# Side-chain swaps in a minibinder for a bacterial pyrophosphokinase

The target was bacterial 2-amino-4-hydroxy-6-hydroxymethyldihydropteridine pyrophosphokinase.

Target sequence: MTAPTRAYVAFGANLGDPAAAFALALERIAALPGTRIAARSALYRTAPVGVGVDLSSQPDYINAVIALDTTLAPHALLDALLAIEHEGGRTRDYHQAPRTMDLDLLLHGDTVLDDAGLVLPHPRMHQRAFVLQPLAEIAPTAVVPRHGAVADLLAGVSGQAIQRL

Starting binder: MSESEREQQRKARKFLAKLDEIEKKMAAGEFVSEEEREELKSLLEGLSPKAQEYLWRIYLLENVLN

Folding the sequences together gives this model.
């Protein structure tokens, strides 16, 4: 029997009702084996990210971060998160933005992985205010392996517009 | 870890190294050539479908490959 490990998951949505999607994601994550919700951030609004596309017609993204304690291994947790995304009734008939919701594994303890199906820490989290701001809210002393303290990283993304809701 | 998983990991590292090169050029305002994009796409396509979907999503590859 393994003691639980602290993990962090990013939530994102810009379609339908993001608050309802967040509530559903929390419910389903809490139902995972060996897993409990330790904390959740507020919701944040951010502008859509893209290059070469007219983004003025897309709704803003709603982002949050979830802290959980889990006995699931990194790949098992990732697979469970992907299953939750699919169970939300999300249509895959179009692959353009916007998406119903995303659940991205950010951190799983101090694990560092570089494999084809999972990279930990999330390889771009240190560059994204829409991850770092909500993460700093619920885990102000968190450290991203190889990149440093979340509080320090957050200073480096101050030019990215984000609004706590 | 199986031998197939190790091969996939090696391929993913090669893909990630090339992606880092391209993203550095993009950050510097340099154009990324069609040859560079095709090389990155070829490296991606050498991975399993599950890995391709994961990497596409995590790295926002539609912003790099299109």

All the structures and outcomes here came from computation, and none was measured at the bench.

## R57K

Let's begin in the binder's third helix, with R57K. The arginine formed salt bridges with target E85 and D104, but also lay near the positive target R99.

Predicted affinity rose sharply, and this mutant became the baseline. Lysine kept the bridges, added a hydrogen bond to the backbone of target L103 and no longer crowded R99. Binder E53 and W56 also settled against target Y94. The compact charged tip probably suited this acidic site better than arginine's broad one.

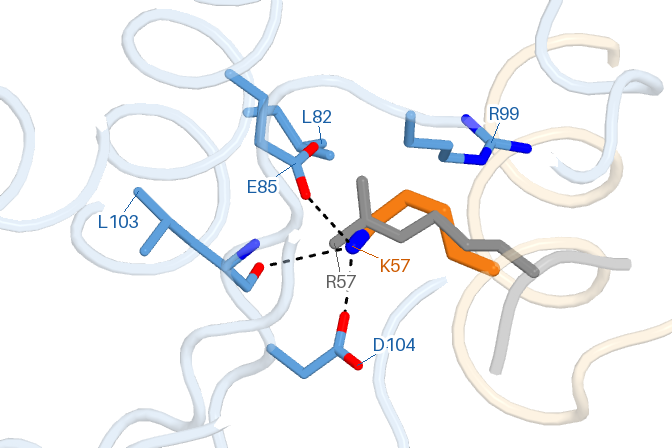
R57K with target L82, E85, R99, L103 and D104, showing the old side chain in gray, the new in orange and the target in blue. Dashes in these pictures mark polar contacts in a single prediction; the text goes by what most predictions agree on, which may be fewer bonds.

## A51R

In the same helix, A51R replaced an alanine that rested against target A116.

The mutant was predicted to bind much more weakly. Arginine still touched A116, while binder E53 lost a hydrogen bond to target H86. Those modest changes hardly explained the drop, though a long, positive side chain may have been awkward here.

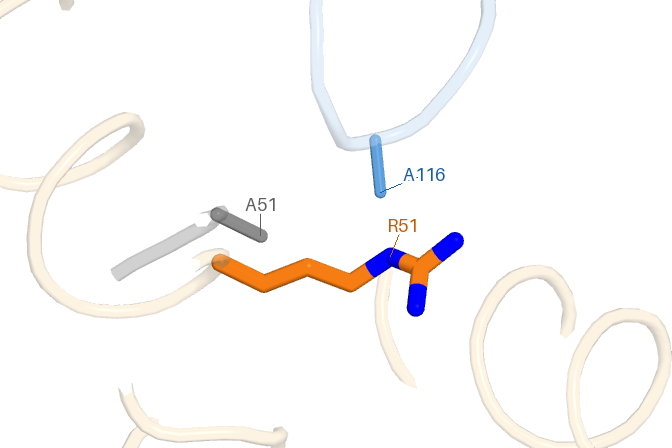
A51R beside target A116.

## E34D

E34D shortened an acidic side chain in helix 2 that had no lasting contact with the target.

The swap was predicted to be harmless, and the baseline stayed as it was. Aspartate made no steady contact either, so presumably the interface had little to respond to.

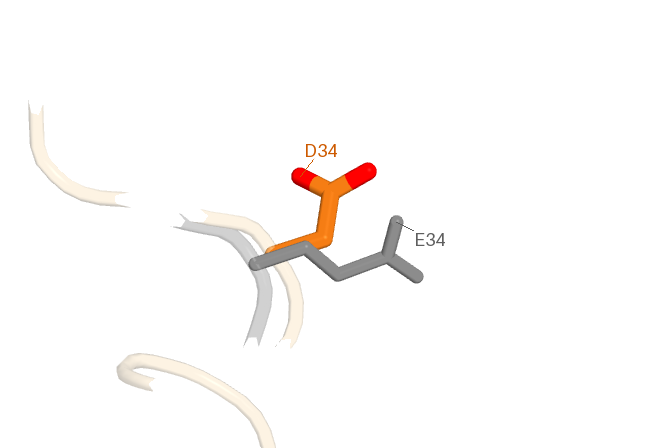
E34D, with no target residue near enough to draw.

## Q9K/W56M

Now consider Q9K/W56M. In helix 1, Q9 leaned on target D115 and hydrogen-bonded to the A116 backbone. In helix 3, W56 lay against target Y94 and H95 and bonded to the Y94 backbone.

The modelled interaction got weaker. Lysine only grazed D115, methionine found no steady partner, and binder E53 came away from Y94. Either swap could have been responsible, since each gave up both packing and hydrogen bonding.

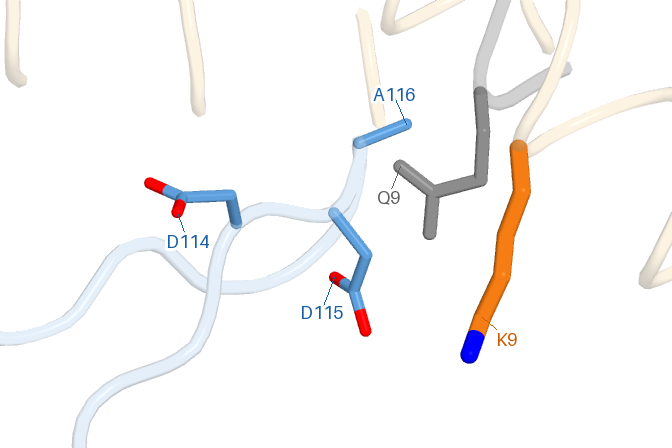
Q9K near target D114, D115 and A116.

## E53Q/I58R

E53Q/I58R altered two residues of helix 3. E53 hydrogen-bonded to target H86 and touched Y94. I58 nestled against target H122 and P123, with its backbone bonded to target R128.

Predicted affinity fell steeply, and the binder could no longer be placed reliably. A long, charged arginine may not have fitted where isoleucine had sat, but its effect was not separated from that of E53Q.

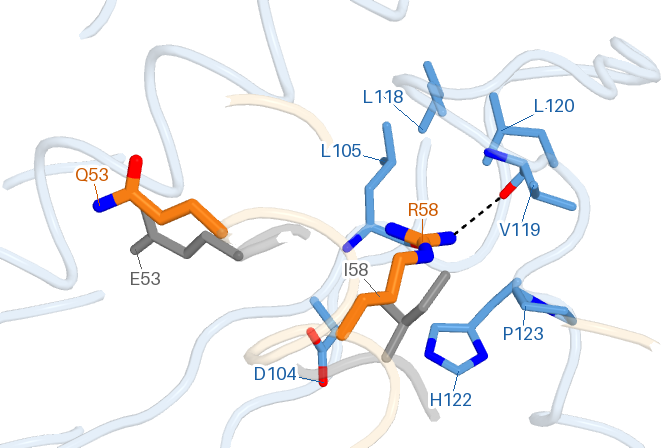
I58R and E53Q, with target residues including D104, L118, H122 and P123.

## K57N/E62M

With K57N/E62M we returned to the lysine that linked target E85, D104 and L103. The other residue, E62 in helix 4, touched target A97.

This pair was predicted to diminish binding. Asparagine hydrogen-bonded to target E85 and R90, and methionine merely brushed target R128 and F130. The binder shifted, gaining salt bridges from its R13 and D20 to target D114 and R124, respectively, but losing the bond from its I58 backbone to R128. The new pairings apparently could not repay what was lost, including the lysine's charge.

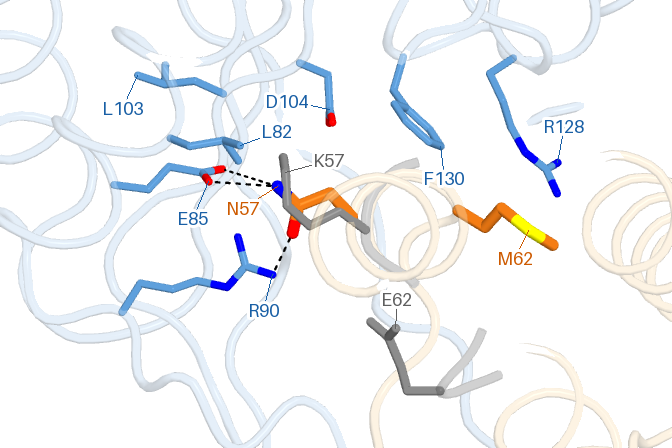
K57N/E62M with target E85, R90, D104, R128 and F130.

## K50F/K57N

K50F/K57N combined that same swap at 57 with a change to helix 3's K50, the salt-bridge partner of target D79.

The mutant was predicted to bind more weakly. Phenylalanine found a surface on target L78, L82 and G117, but asparagine scarcely reached target E85, D102 and D104. Both K57N mutants thus pointed to a need for reach and charge at 57, although neither tested that swap alone.

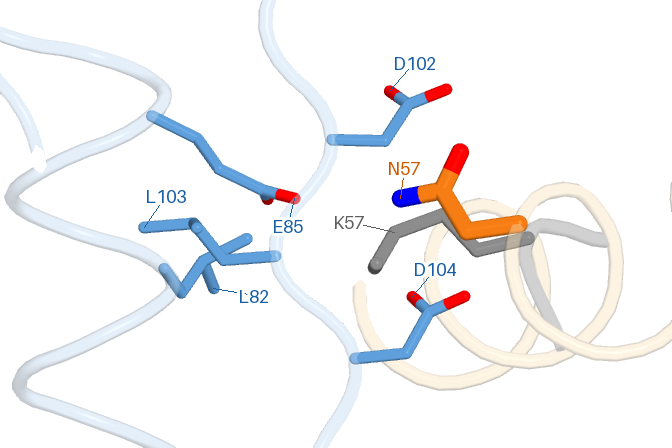
K57N among target E85, D102, L103 and D104.

## E53M/N66Q

E53M/N66Q changed the glutamate beside target H86 and Y94, along with the binder's terminal asparagine, which hydrogen-bonded to the backbone of target H95.

Predicted affinity fell. Methionine held no steady contact, while glutamine touched and hydrogen-bonded to target Q96 instead. Leaving position 53 without a partner was a plausible cost, but the rearranged tail could also have mattered.

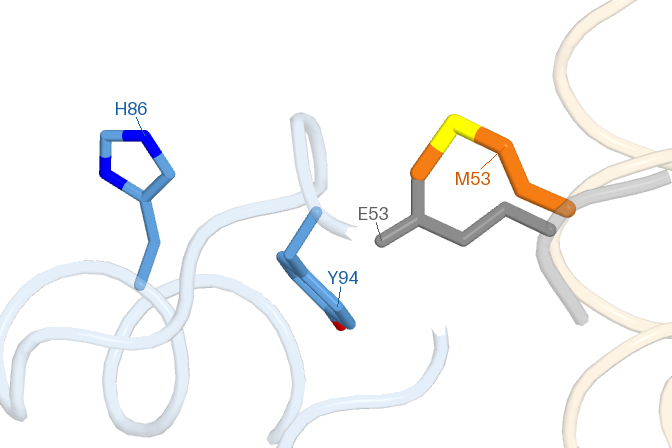
E53M near target H86 and Y94.

## Y59E/L60W

At the end of helix 3 came Y59E/L60W. The tyrosine lay across target P123 and R124, and the leucine, in the following loop, rested on target R128.

Together the swaps were predicted to be harmful. Glutamate formed a salt bridge with R124 but left P123, and tryptophan only skimmed R128. Binder E53 and W56 also lost their packing against target Y94. A new charge pair seemed a poor trade for that close fit.

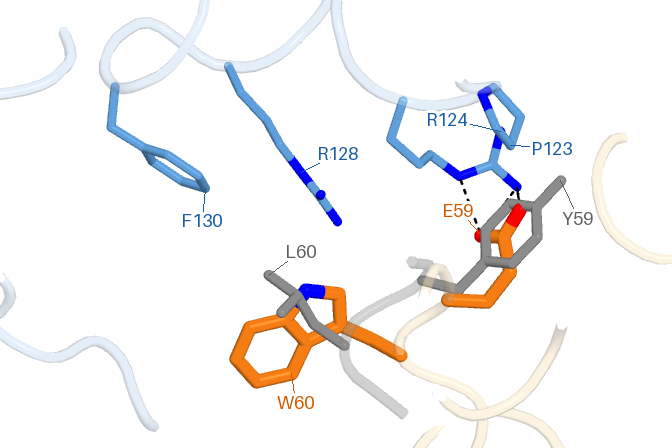
Y59E/L60W with target P123, R124, R128 and F130.

## E53F

What about a ring at 53? E53F replaced the glutamate that hydrogen-bonded to target H86 and touched Y94.

Predicted affinity was essentially unchanged, so the swap was not carried forward. Phenylalanine lay against target L82, R90 and Y94. That packing probably offset the missing hydrogen bond, suggesting that this position did not require a negative charge.

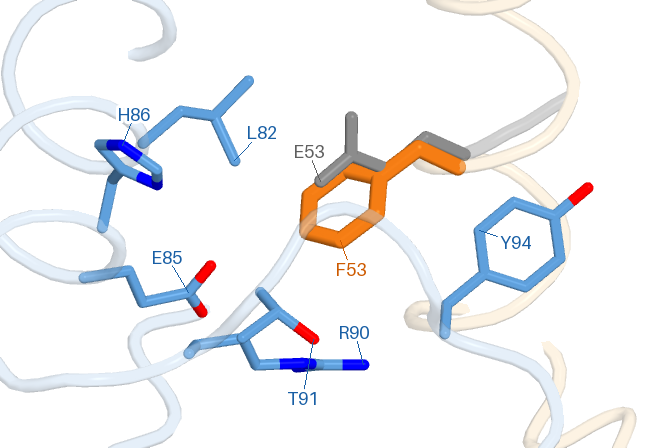
E53F amid target L82, H86, R90 and Y94.

## E23Q/Y54R

In E23Q/Y54R, the first swap neutralized a helix 1 glutamate paired with target R124. The second replaced a helix 3 tyrosine that sat on target L78, G117 and L118 and hydrogen-bonded to the V119 backbone.

The modelled interaction got far weaker, with no dependable arrangement of the two proteins. Putting a charge on a leucine-lined patch was probably costly, though removing the salt bridge may have contributed.

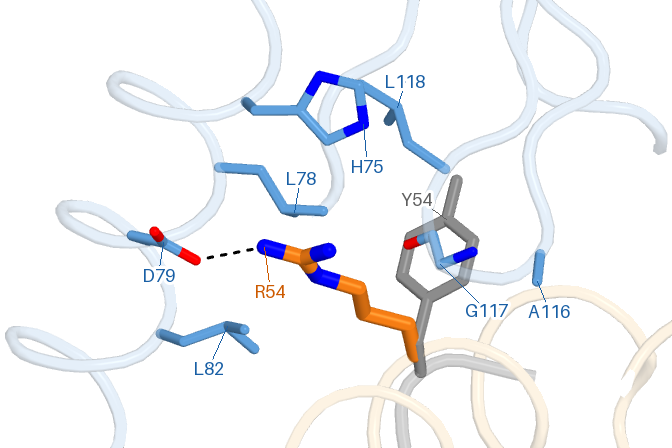
Y54R with target L78, D79, L82, G117 and L118.

## L55P/L60P

L55P/L60P exchanged two leucines for prolines. L55, within helix 3, made only glancing contact with target A116, while L60 leaned on target R128.

The pair was predicted to diminish binding greatly, and no trustworthy complex emerged. Proline restricts the backbone and lacks the amide hydrogen that a helix uses, so the binder's own shape may have suffered.

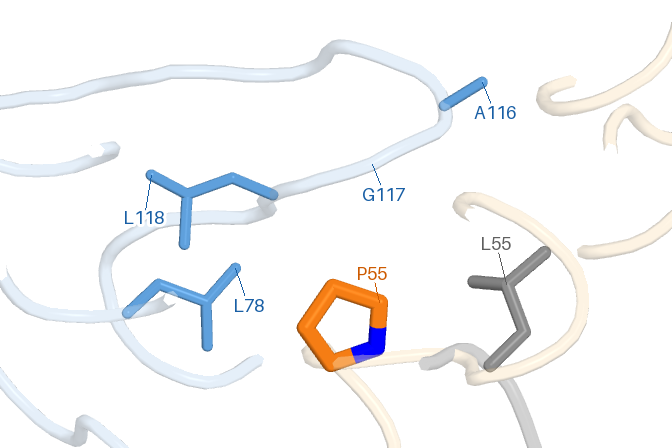
L55P overlaid on the baseline pose, with target L78, A116, G117 and L118.

## A12G/I58T

A12G/I58T made two side chains smaller. A12, in helix 1, touched target A116, and I58 met target H122 and P123 while its backbone bonded to R128.

The combination was predicted to be harmless, and the baseline still carried only R57K. Threonine preserved isoleucine's contacts, probably because both branch close to the backbone. Glycine hardly reached A116, and binder A51 also lost touch with it. Small opposing effects could have cancelled.

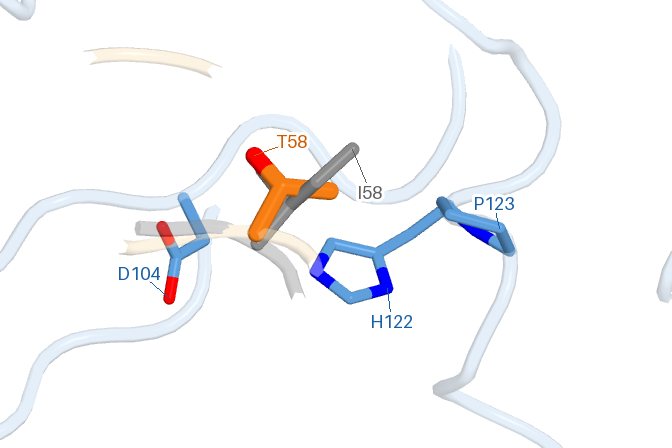
I58T beside target D104, H122 and P123.

## L55P

Here L55P appeared alone, replacing the leucine that lightly brushed target A116.

Predicted affinity plunged, and the binder had no well-defined position on the target. This proline was therefore sufficient without L60P. Since leucine had offered so little contact, the likely cause was disruption of helix 3, which presented binder Y54, K57 and I58.

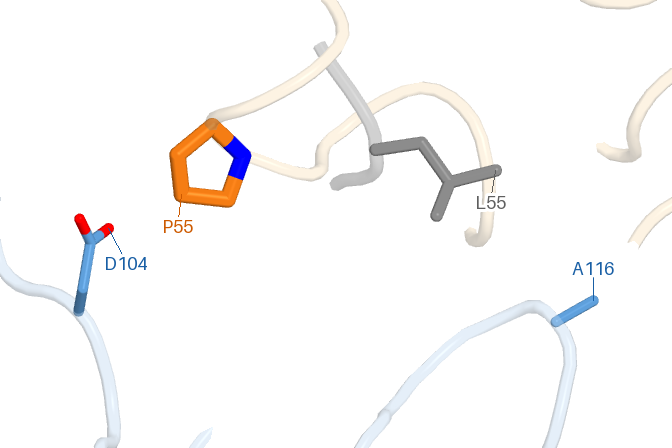
L55P overlaid on the baseline pose, near target D104 and A116.

## A51Q/I58T

A51Q/I58T changed the alanine against target A116 and the isoleucine against target H122 and P123.

This mutant was predicted to bind more tightly, and both swaps joined R57K in the baseline. Glutamine lightly touched target A116 and G117, threonine kept the earlier contacts, and binder Q9 gained packing against A116. The contacts offered no clear explanation, and neither swap was tested alone. Still, position 51 evidently had room for more than alanine, so arginine's earlier trouble may have been its charge or extra length.

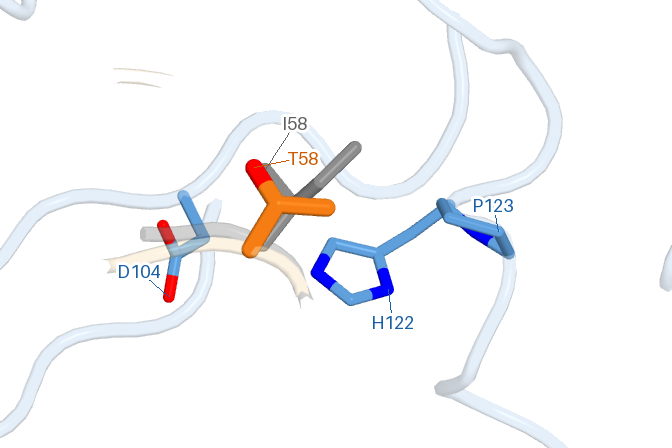
I58T with target D104, H122 and P123.

## E23R/K57F

E23R/K57F reversed the charge facing target R124 and put a ring at 57. In this baseline, K57 touched target L82 as well as bonding to E85, D104 and L103.

The swaps were predicted to be very harmful, leaving no reliable binding geometry. Arginine may have repelled R124, and phenylalanine could not supply lysine's polar bonds. How much each mattered remained unresolved.

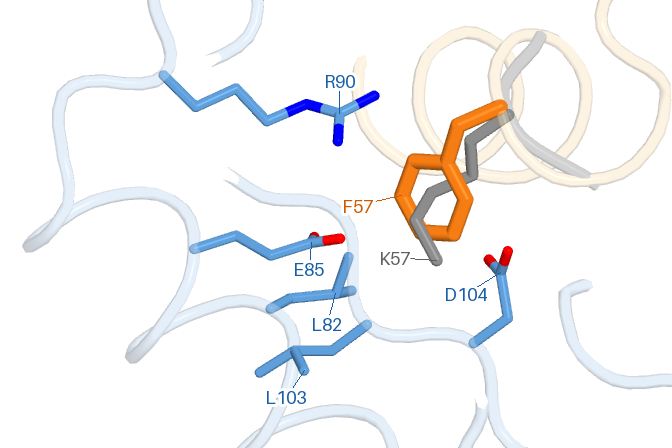
K57F overlaid on the baseline pose, with target L82, E85, L103 and D104.

## E53W/L55Y

E53W/L55Y brought two aromatic residues into helix 3. By now E53 contacted target H86 and Y94 and formed a salt bridge with R90, but it also sat near the negative target E85. L55 had no steady partner.

The pair was predicted to boost binding, and both swaps entered the baseline. Tryptophan hydrogen-bonded to E85, tyrosine bonded to the backbone of target G117, and target L82 now met binder K50 instead of K57. Replacing a repulsion with a hydrogen bond could have helped, as could the new backbone contact, so the credit stayed with the pair.

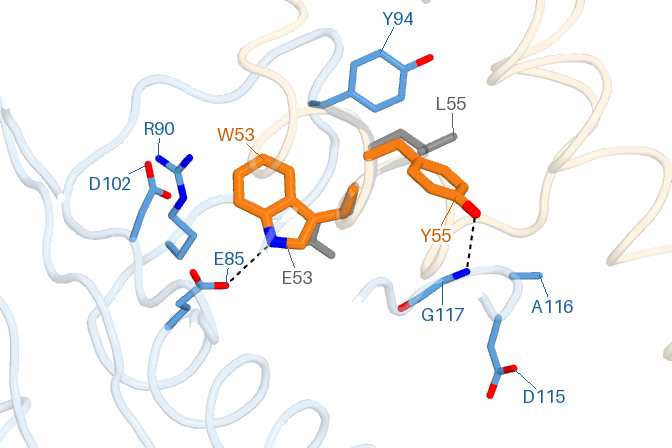
E53W/L55Y with target E85, R90, Y94, A116 and G117.

## Q51F/K57M

Q51F/K57M made two polar positions hydrophobic. Q51 skimmed target A116 and G117, while K57 bridged target E85 and D104 and bonded to the L103 backbone.

The modelled interaction got weaker. Phenylalanine settled onto A116 and G117, and methionine lay against target R90, R99 and D102. Binder Q9 and A12 lost their packing against target D115 and A116, respectively. Losing the lysine's salt bridges was a likely cost, consistent with the other neutral residues at 57, but the ring may also have disturbed helix 1.

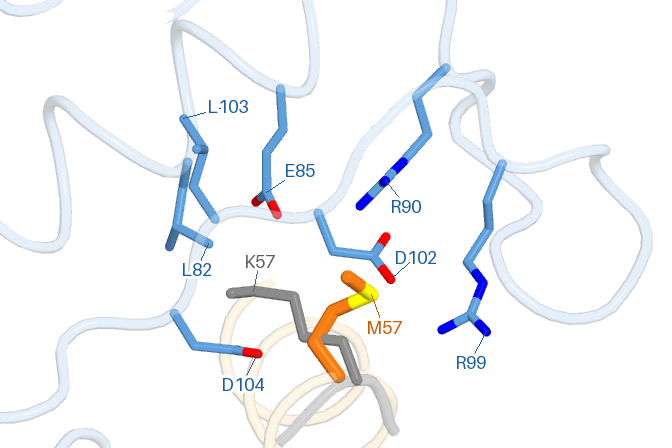
K57M among target E85, R90, R99, D102 and D104.

## R13H/W53M

R13H/W53M replaced a helix 1 arginine without lasting target contact and the tryptophan bonded to target E85.

Predicted affinity fell, so the baseline held. Histidine likewise found no steady partner. Methionine touched target L82 and Y94 but offered no bond to E85, and binder Q9 lost its bond to the backbone of target A116. The contacts made W53M the likelier cause, without ruling out R13H.

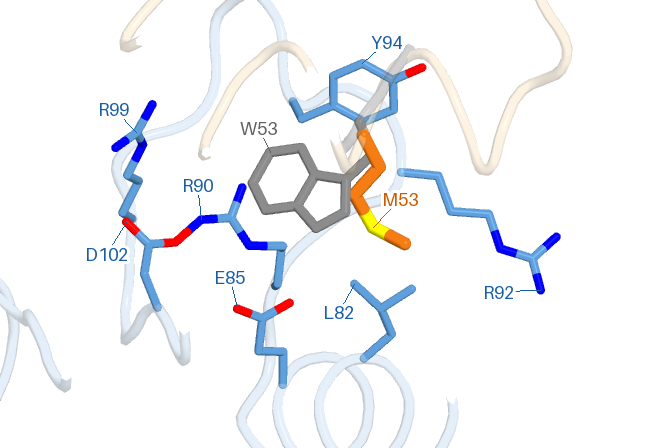
W53M with target L82, E85, R90 and Y94.

## What the predictions favored

The best design of the series carried A51Q/E53W/L55Y/R57K/I58T and was predicted to bind much more tightly than the start.

Final binder: MSESEREQQRKARKFLAKLDEIEKKMAAGEFVSEEEREELKSLLEGLSPKQQWYYWKTYLLENVLN

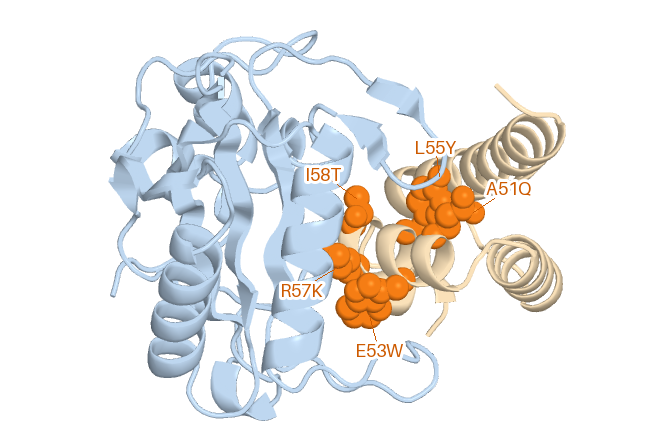
The whole final complex, with the target pale blue, the binder pale orange and the side chains that differ from the start as orange spheres.

So what did this target want? The predictions favored an intact helix 3 with lysine at 57, reaching target E85, D104 and the L103 backbone. That was the only gain traced to a single swap. Nearby, binder Y54 covered target L78 and L118, and either isoleucine or threonine at 58 fitted against target H122 and P123. Tryptophan at 53 and tyrosine at 55, both rings that can donate hydrogen bonds, were favored together, as was neutral glutamine at 51 alongside T58.

Around that core, the preferred design paired binder K50 with target D79 and binder E23 with target R124. Binder Q9 and A12 held the target loop at A116, while binder W56, Y59 and L60 supplied packing against target Y94, P123 and R128, respectively. Support for these positions came from contacts and paired swaps, so their individual needs were less certain.

The predictions argued most directly against proline at 55 and arginine at 51. Paired swaps also warned against arginine at 54 or 58, methionine at 53 and any of the neutral side chains tried at 57.